Mutations in a minibinder against a DUF971 domain-containing protein

The starting design is a 66-residue minibinder, modelled with its third strand paired against a strand of the target, a DUF971 domain-containing protein from Acidobacteriota. All structures and effects on binding described here are computed estimates, not measurements.

Target sequence: MAVHLTEIHRQPEKRSLRLSWSDGHSAEFDFDYLRGYCPCATCQGHSAQKVEFHPPRRPVTIEGIEPVGNYAVAFAFSDGHGTGIYRFDFLRDLCPCPRCAGNEAPA

Starting design: GKYPNIWIFPDGKNGFLVAVQPDGPDIIFRFFYVSRNEVESFLLDRFDEFSDDAKRKILRFLKKLQ

The two are predicted to dock like this:
Amino acid sequence: MAVHLTEIHRQPEKRSLRLSWSDGHSAEFDFDYLRGYCPCATCQGHSAQKVEFHPPRRPVTIEGIEPVGNYAVAFAFSDGHGTGIYRFDFLRDLCPCPRCAGNEAPA
Amino acid sequence: GKYPNIWIFPDGKNGFLVAVQPDGPDIIFRFFYVSRNEVESFLLDRFDEFSDDAKRKILRFLKKLQ
């Protein structure tokens, strides 16, 4: 069953995005959480076995969002970083809601 | 217009993902998964809500759709 992103709502007052999915799930993703899980090689290193959290040095905002094909989005962060491509399935795996987060750690 | 941007990607053999970004301070994206048989009516029913640039993208897409 393919899970597709259906809505992104930017909440600057909460410093988060709310993501909604085709199976009815939704959750809030903090800007810093998304930035810290940027999956690009520069952020993760060329030899990284899995995507790990690397906290930003200071708080960031998301200033732009662009679709990448039918499967992903790119975020433009206030620190100038914008090279990470966040697949919809990767974003779903990162979901921080109590239901998703309480089950398992990423890996 | 209400929608300054639109993206249209193939989604399987008989469908499209249509992503729209409403104009406003909160960046909201909506993603619609529309069948090939319905995509023309979907876009035309909403045509007046799009910016001139997005309208041009829509017209170009529809010309290629046949």
């Amino acid at each position: 069953m393919a899970v597709h992103l259906t809505e992104i709502h930017r909440q600057p007052e909460k410093r988060s995005l709310r993501l909604s999915w085709s199976d009815g799930h939704s959750a809030e993703f903090d800007f810093d959480y998304l930035r810290g899980y940027c999956p690009c090689a520069t952020c993760q290193g060329h030899s990284a076995q899995k995507v790990e959290f690397h906290p930003p040095r200071r708080p960031v905002t998301i200033e732009g969002i662009e679709p990448v094909g039918n499967y992903a989005v790119a975020f433009a962060f206030s620190d100038g970083h914008g090279t990470g491509i966040y697949r919809f399935d990767f974003l779903r795996d990162l979901c921080p809601c109590p239901r998703c987060a309480g089950n398992e750690a990423p890996a | 217009g209400k929608y300054p941007n639109i993206w249209i990607f193939p989604d399987g053999k008989n469908g499209f993902l249509v992503a729209v970004q409403p104009d406003g301070p909160d960046i909201i994206f909506r993603f619609f998964y529309v069948s090939r048989n319905e995509v023309e009516s979907f876009l035309l029913d909403r045509f007046d809500e799009f910016s001139d640039d997005a309208k041009r993208k829509i017209l170009r897409f529809l010309k290629k759709l046949q």

Backbone hydrogen bonds join binder Ile27, Phe29 and Phe31 to target Arg10, Ile8 and Thr6, respectively. The binder's first strand, carrying Trp7, Phe9, Pro10 and Asp11, lies along the target stretch from Glu66 to Asn70.

1. Binder Leu17, on the second strand beside target Asn70, is mutated to Trp, and binder Phe29, which contacts target Ile8, Ile65 and Pro67, to Leu. The predicted change in binding is negligible, and the starting design remains the current lead. Trp17 reaches target His4 as well as Asn70, while Leu29 gives up Ile65, and binder Asp11 loses its hydrogen bond to Asn70. The mutations could each be neutral or could cancel.

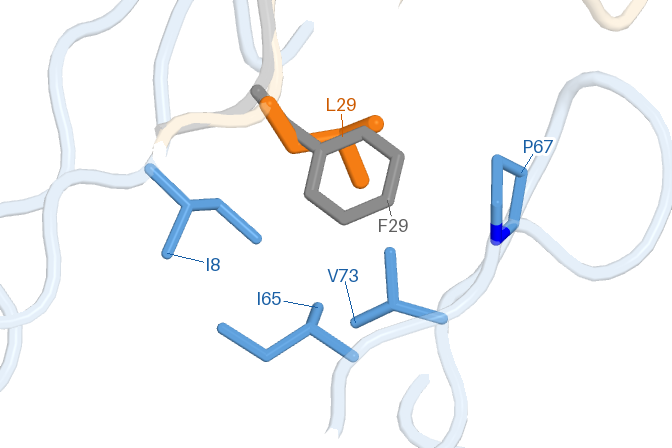
Binder Phe29 to Leu near target Ile8, Ile65 and Pro67, with the old side chain in gray, the new one in orange and target residues in blue. In every panel, a dashed line is a polar contact in that particular model; the text goes by what most predictions agree on, which may be fewer bonds.

2. Binder Leu17, next to target Asn70, and binder Phe31, which rests against target Leu5, Thr6, Ile8 and Phe88, both become Glu. The pair is predicted to be highly unfavorable for binding. No reliable binding arrangement emerges. Burying a carboxylate in the largely nonpolar site around position 31 is probably costly, although either mutation could be responsible.

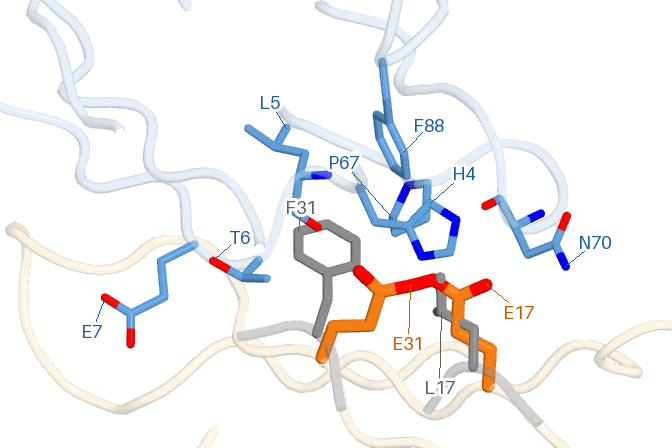
Binder Phe31 to Glu and Leu17 to Glu, with target Leu5, Thr6, Asn70 and Phe88.

3. The mutations are binder Arg30 to Asn and Phe31 to Thr. Arg30 lies against target Glu7, and Phe31 occupies the site lined by target Leu5, Ile8 and Phe88. Together they give a predicted affinity that is severely compromised. The complex cannot be modelled with confidence. Losing both a positive charge near Glu7 and a large hydrophobic side chain may account for this.

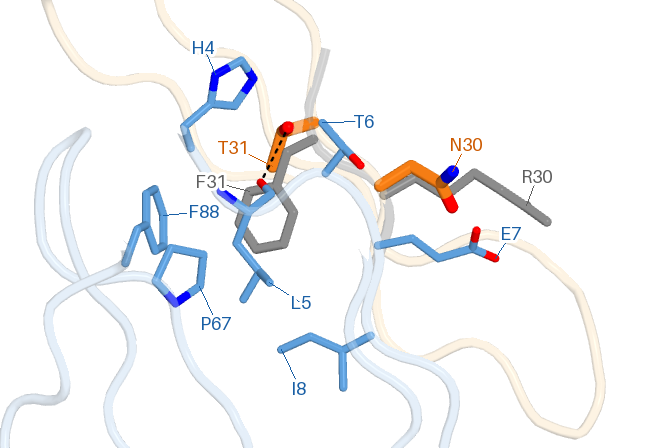
Binder Phe31 to Thr and Arg30 to Asn, with target Leu5, Glu7, Ile8 and Phe88.

4. Binder Phe29, whose ring meets target Ile8, Ile65 and Pro67, is mutated to Leu alone. As far as predicted binding goes, this is beneficial, and the variant becomes the current lead. Leu29 keeps the backbone hydrogen bond to Ile8, but its side chain touches only Pro67. Fewer contacts do not in themselves explain a gain; a smaller aliphatic group may sit more comfortably between the chains. By comparison, Trp17 appears to have offset this benefit in trial 1.

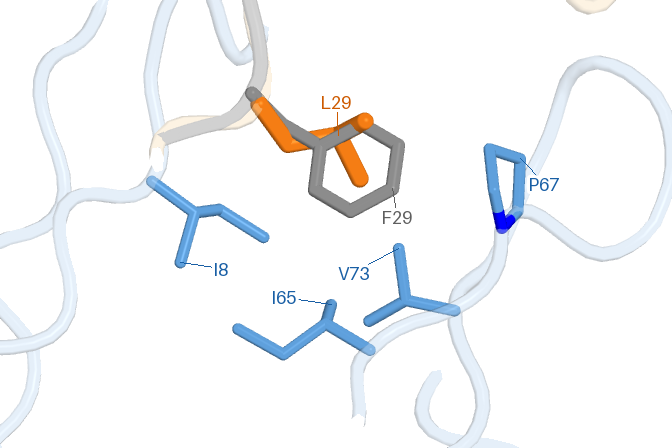
Binder Phe29 to Leu, with target Ile8, Ile65, Pro67 and Val73.

5. Binder Asp11, hydrogen-bonded to target Asn70, becomes His, and binder Ala19, a second-strand residue just grazing target Pro67, becomes Ile. The computed result is an increase in binding, and both mutations enter the current lead. Ile19 sits firmly against Pro67, whereas His11 has little contact with Asn70. Better coverage of the nonpolar proline ring is a plausible cause, but the two effects are not separated.

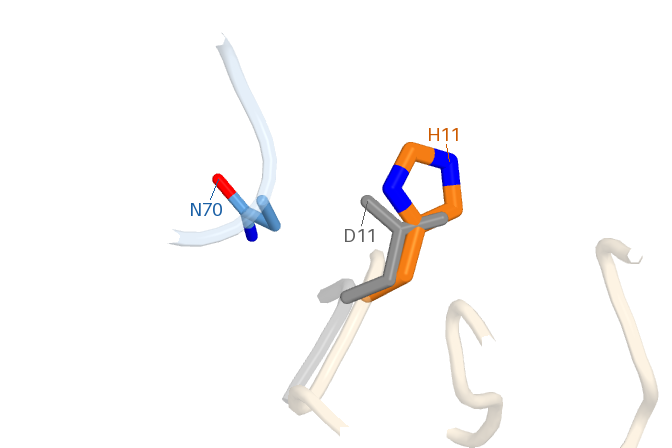
Binder Asp11 to His, with target Asn70.

6. Binder Phe31, now touching target Leu5, Thr6, Glu7, Ile8 and Phe88, is mutated to Ile. The mutation is predicted to be neutral for binding and is not adopted. Ile31 loses Glu7 and Ile8 but retains the other contacts and the backbone hydrogen bond to Thr6. The site therefore seems to accept a branched hydrophobic side chain in place of a ring.

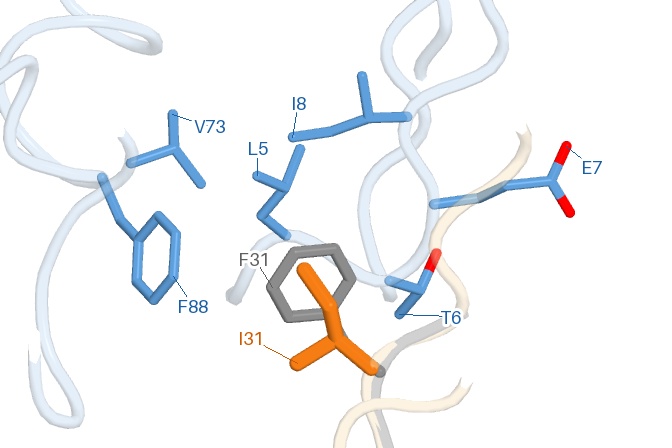
Binder Phe31 to Ile, with target Leu5, Thr6, Ile8 and Phe88.

7. Binder Leu29, which in the current lead contacts target Ile65 and Pro67, becomes Tyr. Introduced into the binder, Tyr29 gives a lower modelled affinity. It touches target Ile8 and Ile65 and hydrogen-bonds to the Ile65 backbone, but leaves Pro67. Nearby, binder Ile27 loses target Ile65, and binder Arg30 and Phe31 lose target Glu7. Since Leu outperforms both Phe and Tyr, an aromatic ring here may crowd the paired strands.

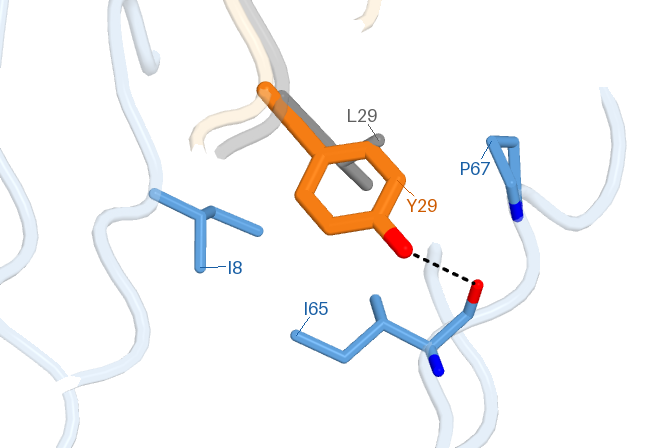
Binder Leu29 to Tyr, with target Ile8, Ile65 and Pro67.

8. Binder Ile19, against target Pro67, is mutated to Phe, and binder Phe31, beside target Leu5, Ile8 and Phe88, to Trp. For binding, the combination is expected to be strongly detrimental. The prediction yields no dependable placement on the target. Both replacements are hydrophobic but larger, which suggests overfilling at one or both sites.

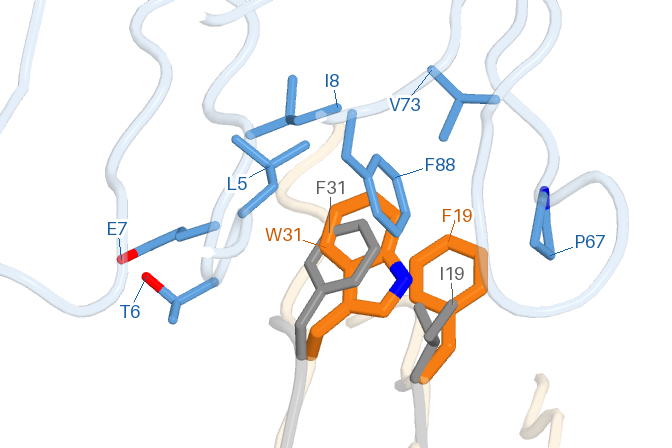
Binder Phe31 to Trp and Ile19 to Phe, with target Leu5, Ile8, Pro67 and Phe88.

9. The mutations are binder Phe9 to Thr and Ile28 to Trp. Phe9 covers target Pro67, Gly69 and Asn70, while Ile28 lies against target Glu7 and His9. The predicted effect is a decrease in binding. Trp28 has the same partners as Ile, but Thr9 loses Pro67 and only brushes Gly69 and Asn70. Uncovering this patch is the more visible explanation, though Trp28 may contribute.

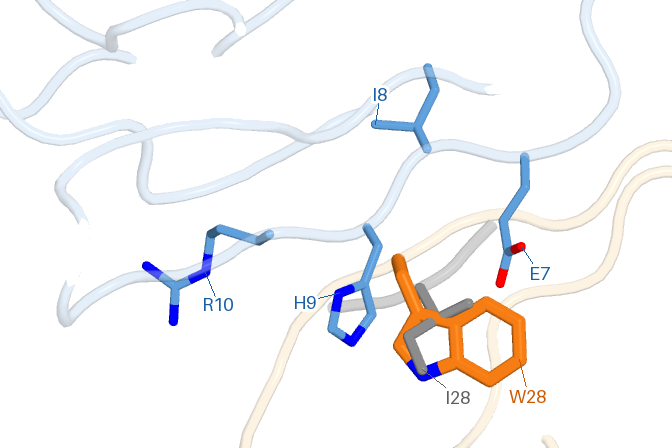
Binder Ile28 to Trp, with target Glu7, His9 and Arg10.

10. Binder Trp7, resting on target Pro67, becomes Asp, and binder Ile27, a loop residue touching target Arg10 and Ile65, becomes Met. The pair is computed to be unfavorable for binding. Asp7 scarcely reaches Pro67 and brings a negative charge toward target Glu66. Met27 extends to target Glu63 and Gly64 but loses the backbone hydrogen bond to Arg10, which now bonds to the backbone of binder Pro25. Either the lost aromatic cover or the altered strand pairing could be the cause.

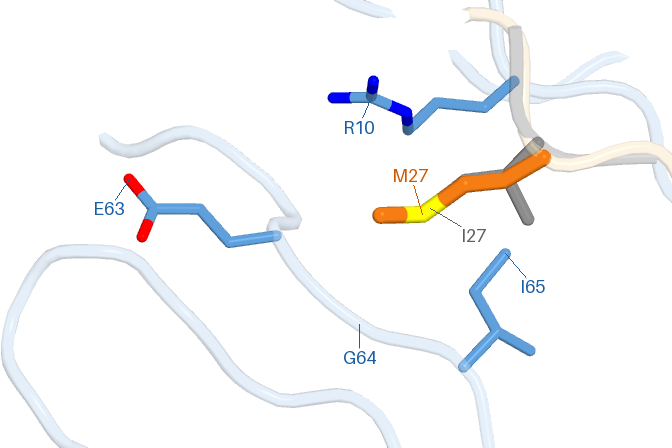
Binder Ile27 to Met, with target Arg10, Glu63, Gly64 and Ile65.

11. Binder His11, in marginal contact with target Asn70, returns to Asp, and binder Pro22, a loop residue with no persistent target contact, becomes Met. These mutations give a predicted affinity that is greatly improved, and both pass into the current lead. Asp11 restores the hydrogen bond to Asn70, while Met22 also makes no lasting contact. The bond may help, and replacing proline may relax the loop, but the contacts do not settle the source of so large a gain.

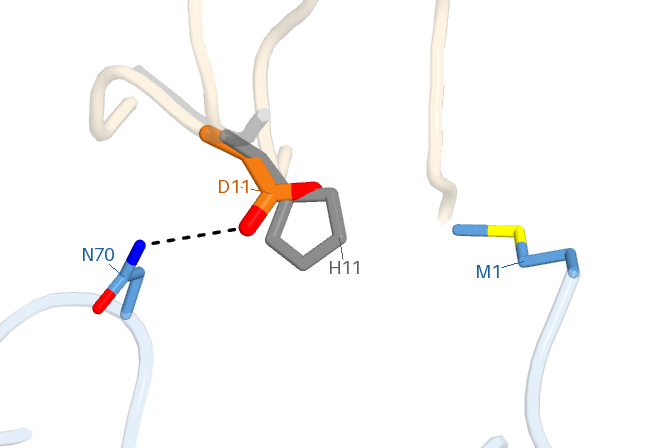
Binder His11 to Asp, with target Met1 and Asn70.

12. Binder Asp26, a loop residue close to the similarly charged target Glu13, is mutated to Glu. In terms of modelled binding this is neutral, and Asp26 is retained. Glu26 hydrogen-bonds to target His9 and touches Pro12. These contacts may be worth little because a flexible, charged side chain can interact about as well with water.

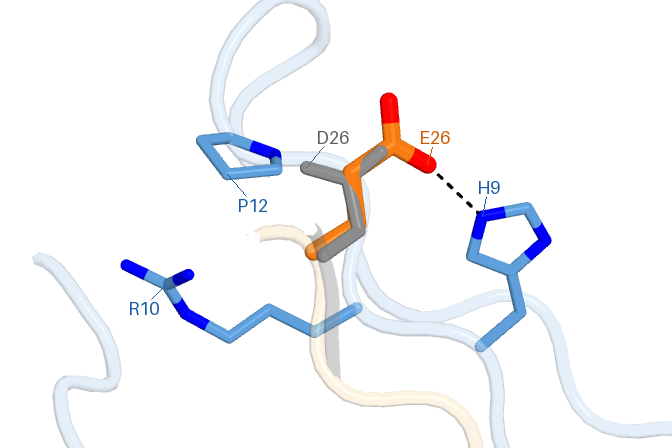
Binder Asp26 to Glu, with target His9, Arg10 and Pro12.

13. Binder Ile19, on target Pro67, becomes Leu, and binder Phe31, against target Leu5, Thr6, Ile8 and Phe88, becomes His. The predicted change is a large decrease in binding. Leu19 still meets Pro67. His31 adds a hydrogen bond to the Leu5 backbone but loses Ile8, and binder Trp7 loses target Glu66. Ile31 also lost Ile8 without penalty, so the polarity of His is a likelier problem, although a cost from Leu19 cannot be excluded.

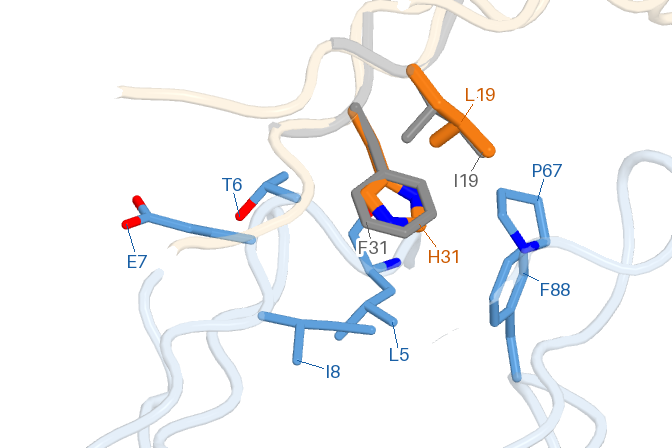
Binder Phe31 to His and Ile19 to Leu, with target Leu5, Ile8, Pro67 and Phe88.

14. Binder Ile19, which contacts target Pro67, is mutated to Gly. This is predicted to be unfavorable for binding. Gly19 makes no stable target contact, and binder Phe9 also loses Pro67, although binder Phe31 now reaches it. This single mutation supports a role for the Ile side chain, probably in covering the proline and perhaps in steadying the strand, which glycine makes more flexible.

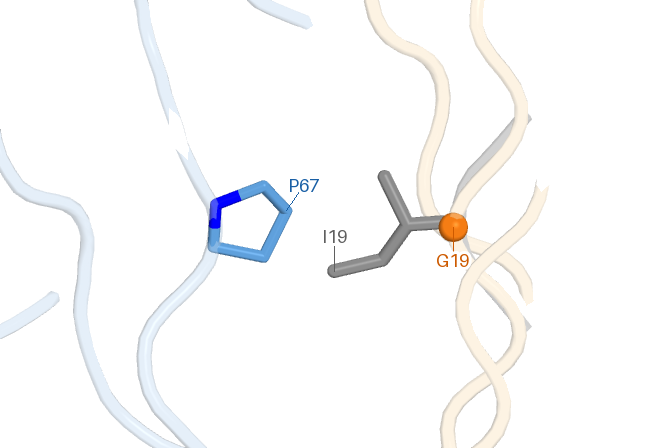
Binder Ile19 to Gly, with target Pro67.

15. Binder Arg30, which forms a salt bridge with target Glu7, becomes Tyr, and binder Tyr33, beside target His4, becomes His. With both introduced, the expected affinity is compromised. Each new residue touches the same partner as before, but the salt bridge disappears, as does the hydrogen bond from binder Asp11 to target Asn70. The lost charge pairing is a reasonable explanation, though it is not tested alone.

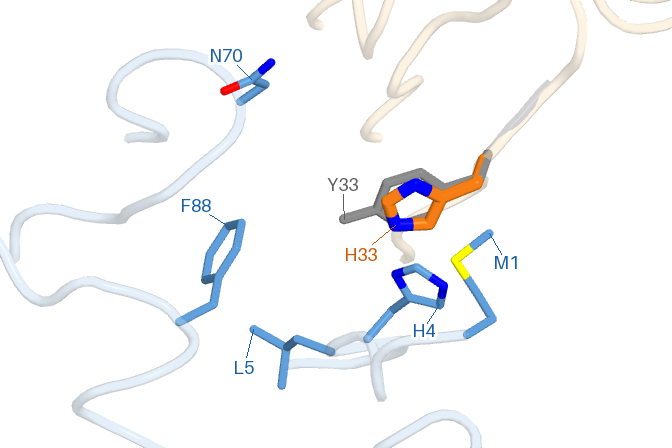
Binder Tyr33 to His, with target His4, Leu5 and Asn70.

16. Binder Asp11, hydrogen-bonded to target Asn70, is mutated to Ser. As far as computed binding goes, the mutation is neutral, and the current lead is unchanged. Ser11 makes only faint contact with Asn70, so the hydrogen bond seems dispensable. The gain in trial 11 may thus owe more to removing His11 or to the change at position 22.

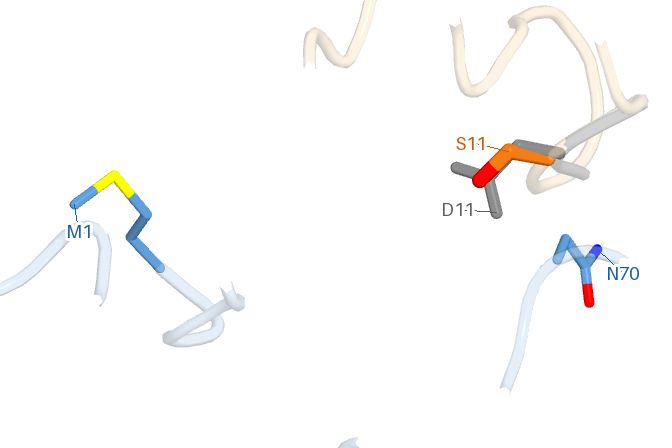
Binder Asp11 to Ser, with target Met1 and Asn70.

17. Binder Phe9, spanning target Pro67, Gly69 and Asn70, becomes Trp. No appreciable change in binding is predicted, and Phe9 stays. Trp9 loses Pro67, keeps Gly69 and Asn70, and hydrogen-bonds to the Gly69 backbone. The gain and loss may balance, leaving either aromatic residue acceptable.

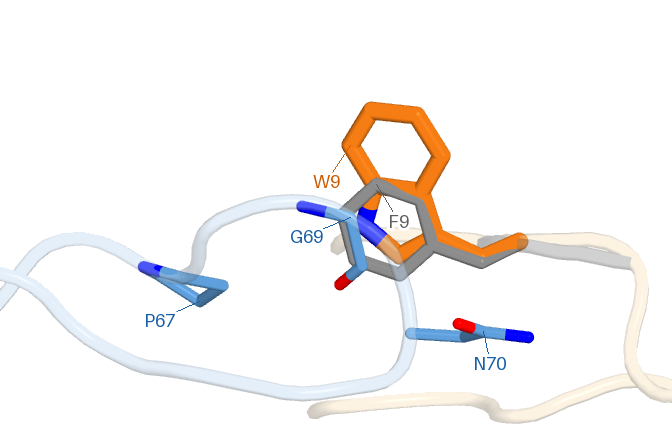
Binder Phe9 to Trp, with target Pro67, Gly69 and Asn70.

The best design is the lead from trial 11, which differs from the start by Ala19 to Ile, Pro22 to Met and Phe29 to Leu. Its interface is modelled with confidence, and its predicted binding is far better than that of the starting design.

Final design: GKYPNIWIFPDGKNGFLVIVQMDGPDIILRFFYVSRNEVESFLLDRFDEFSDDAKRKILRFLKKLQ

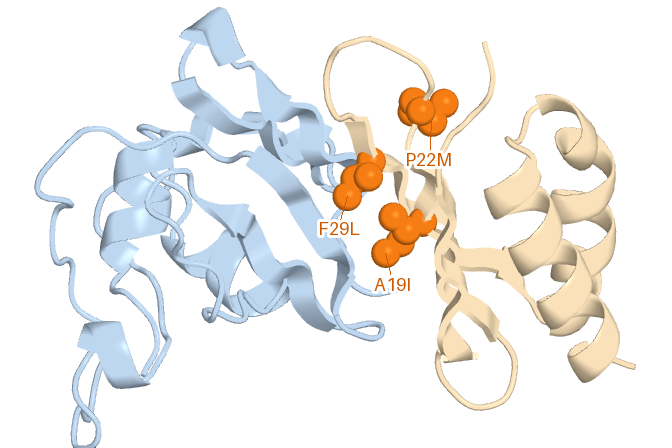
The final complex, with the target in pale blue, the binder in pale orange and side chains that differ from the start as orange spheres.

The predictions favor a binder that pairs its backbone with target Thr6, Ile8 and Arg10 and covers the adjacent nonpolar surface with side chains of suitable size. The clearest preferences, from single mutations, are Leu over Phe or Tyr at binder position 29, near target Ile65, and Ile over Gly at 19, against target Pro67. Binder position 31 accepts Phe or Ile beside target Leu5 and Phe88, and position 9 accepts Phe or Trp over target Gly69 and Asn70. Asp or Ser serves at binder position 11.

With less certainty, because the mutations came in pairs, the predictions favor binder Trp7 on target Pro67, Ile27 beside target Arg10, Arg30 opposite target Glu7, and Met22 in the loop. On the same paired evidence, they argue against polar, charged or oversized residues at binder position 31 and a small polar residue at 9. An added hydrogen bond alone is a poor guide: at binder positions 9, 26 and 29, none brings a predicted gain.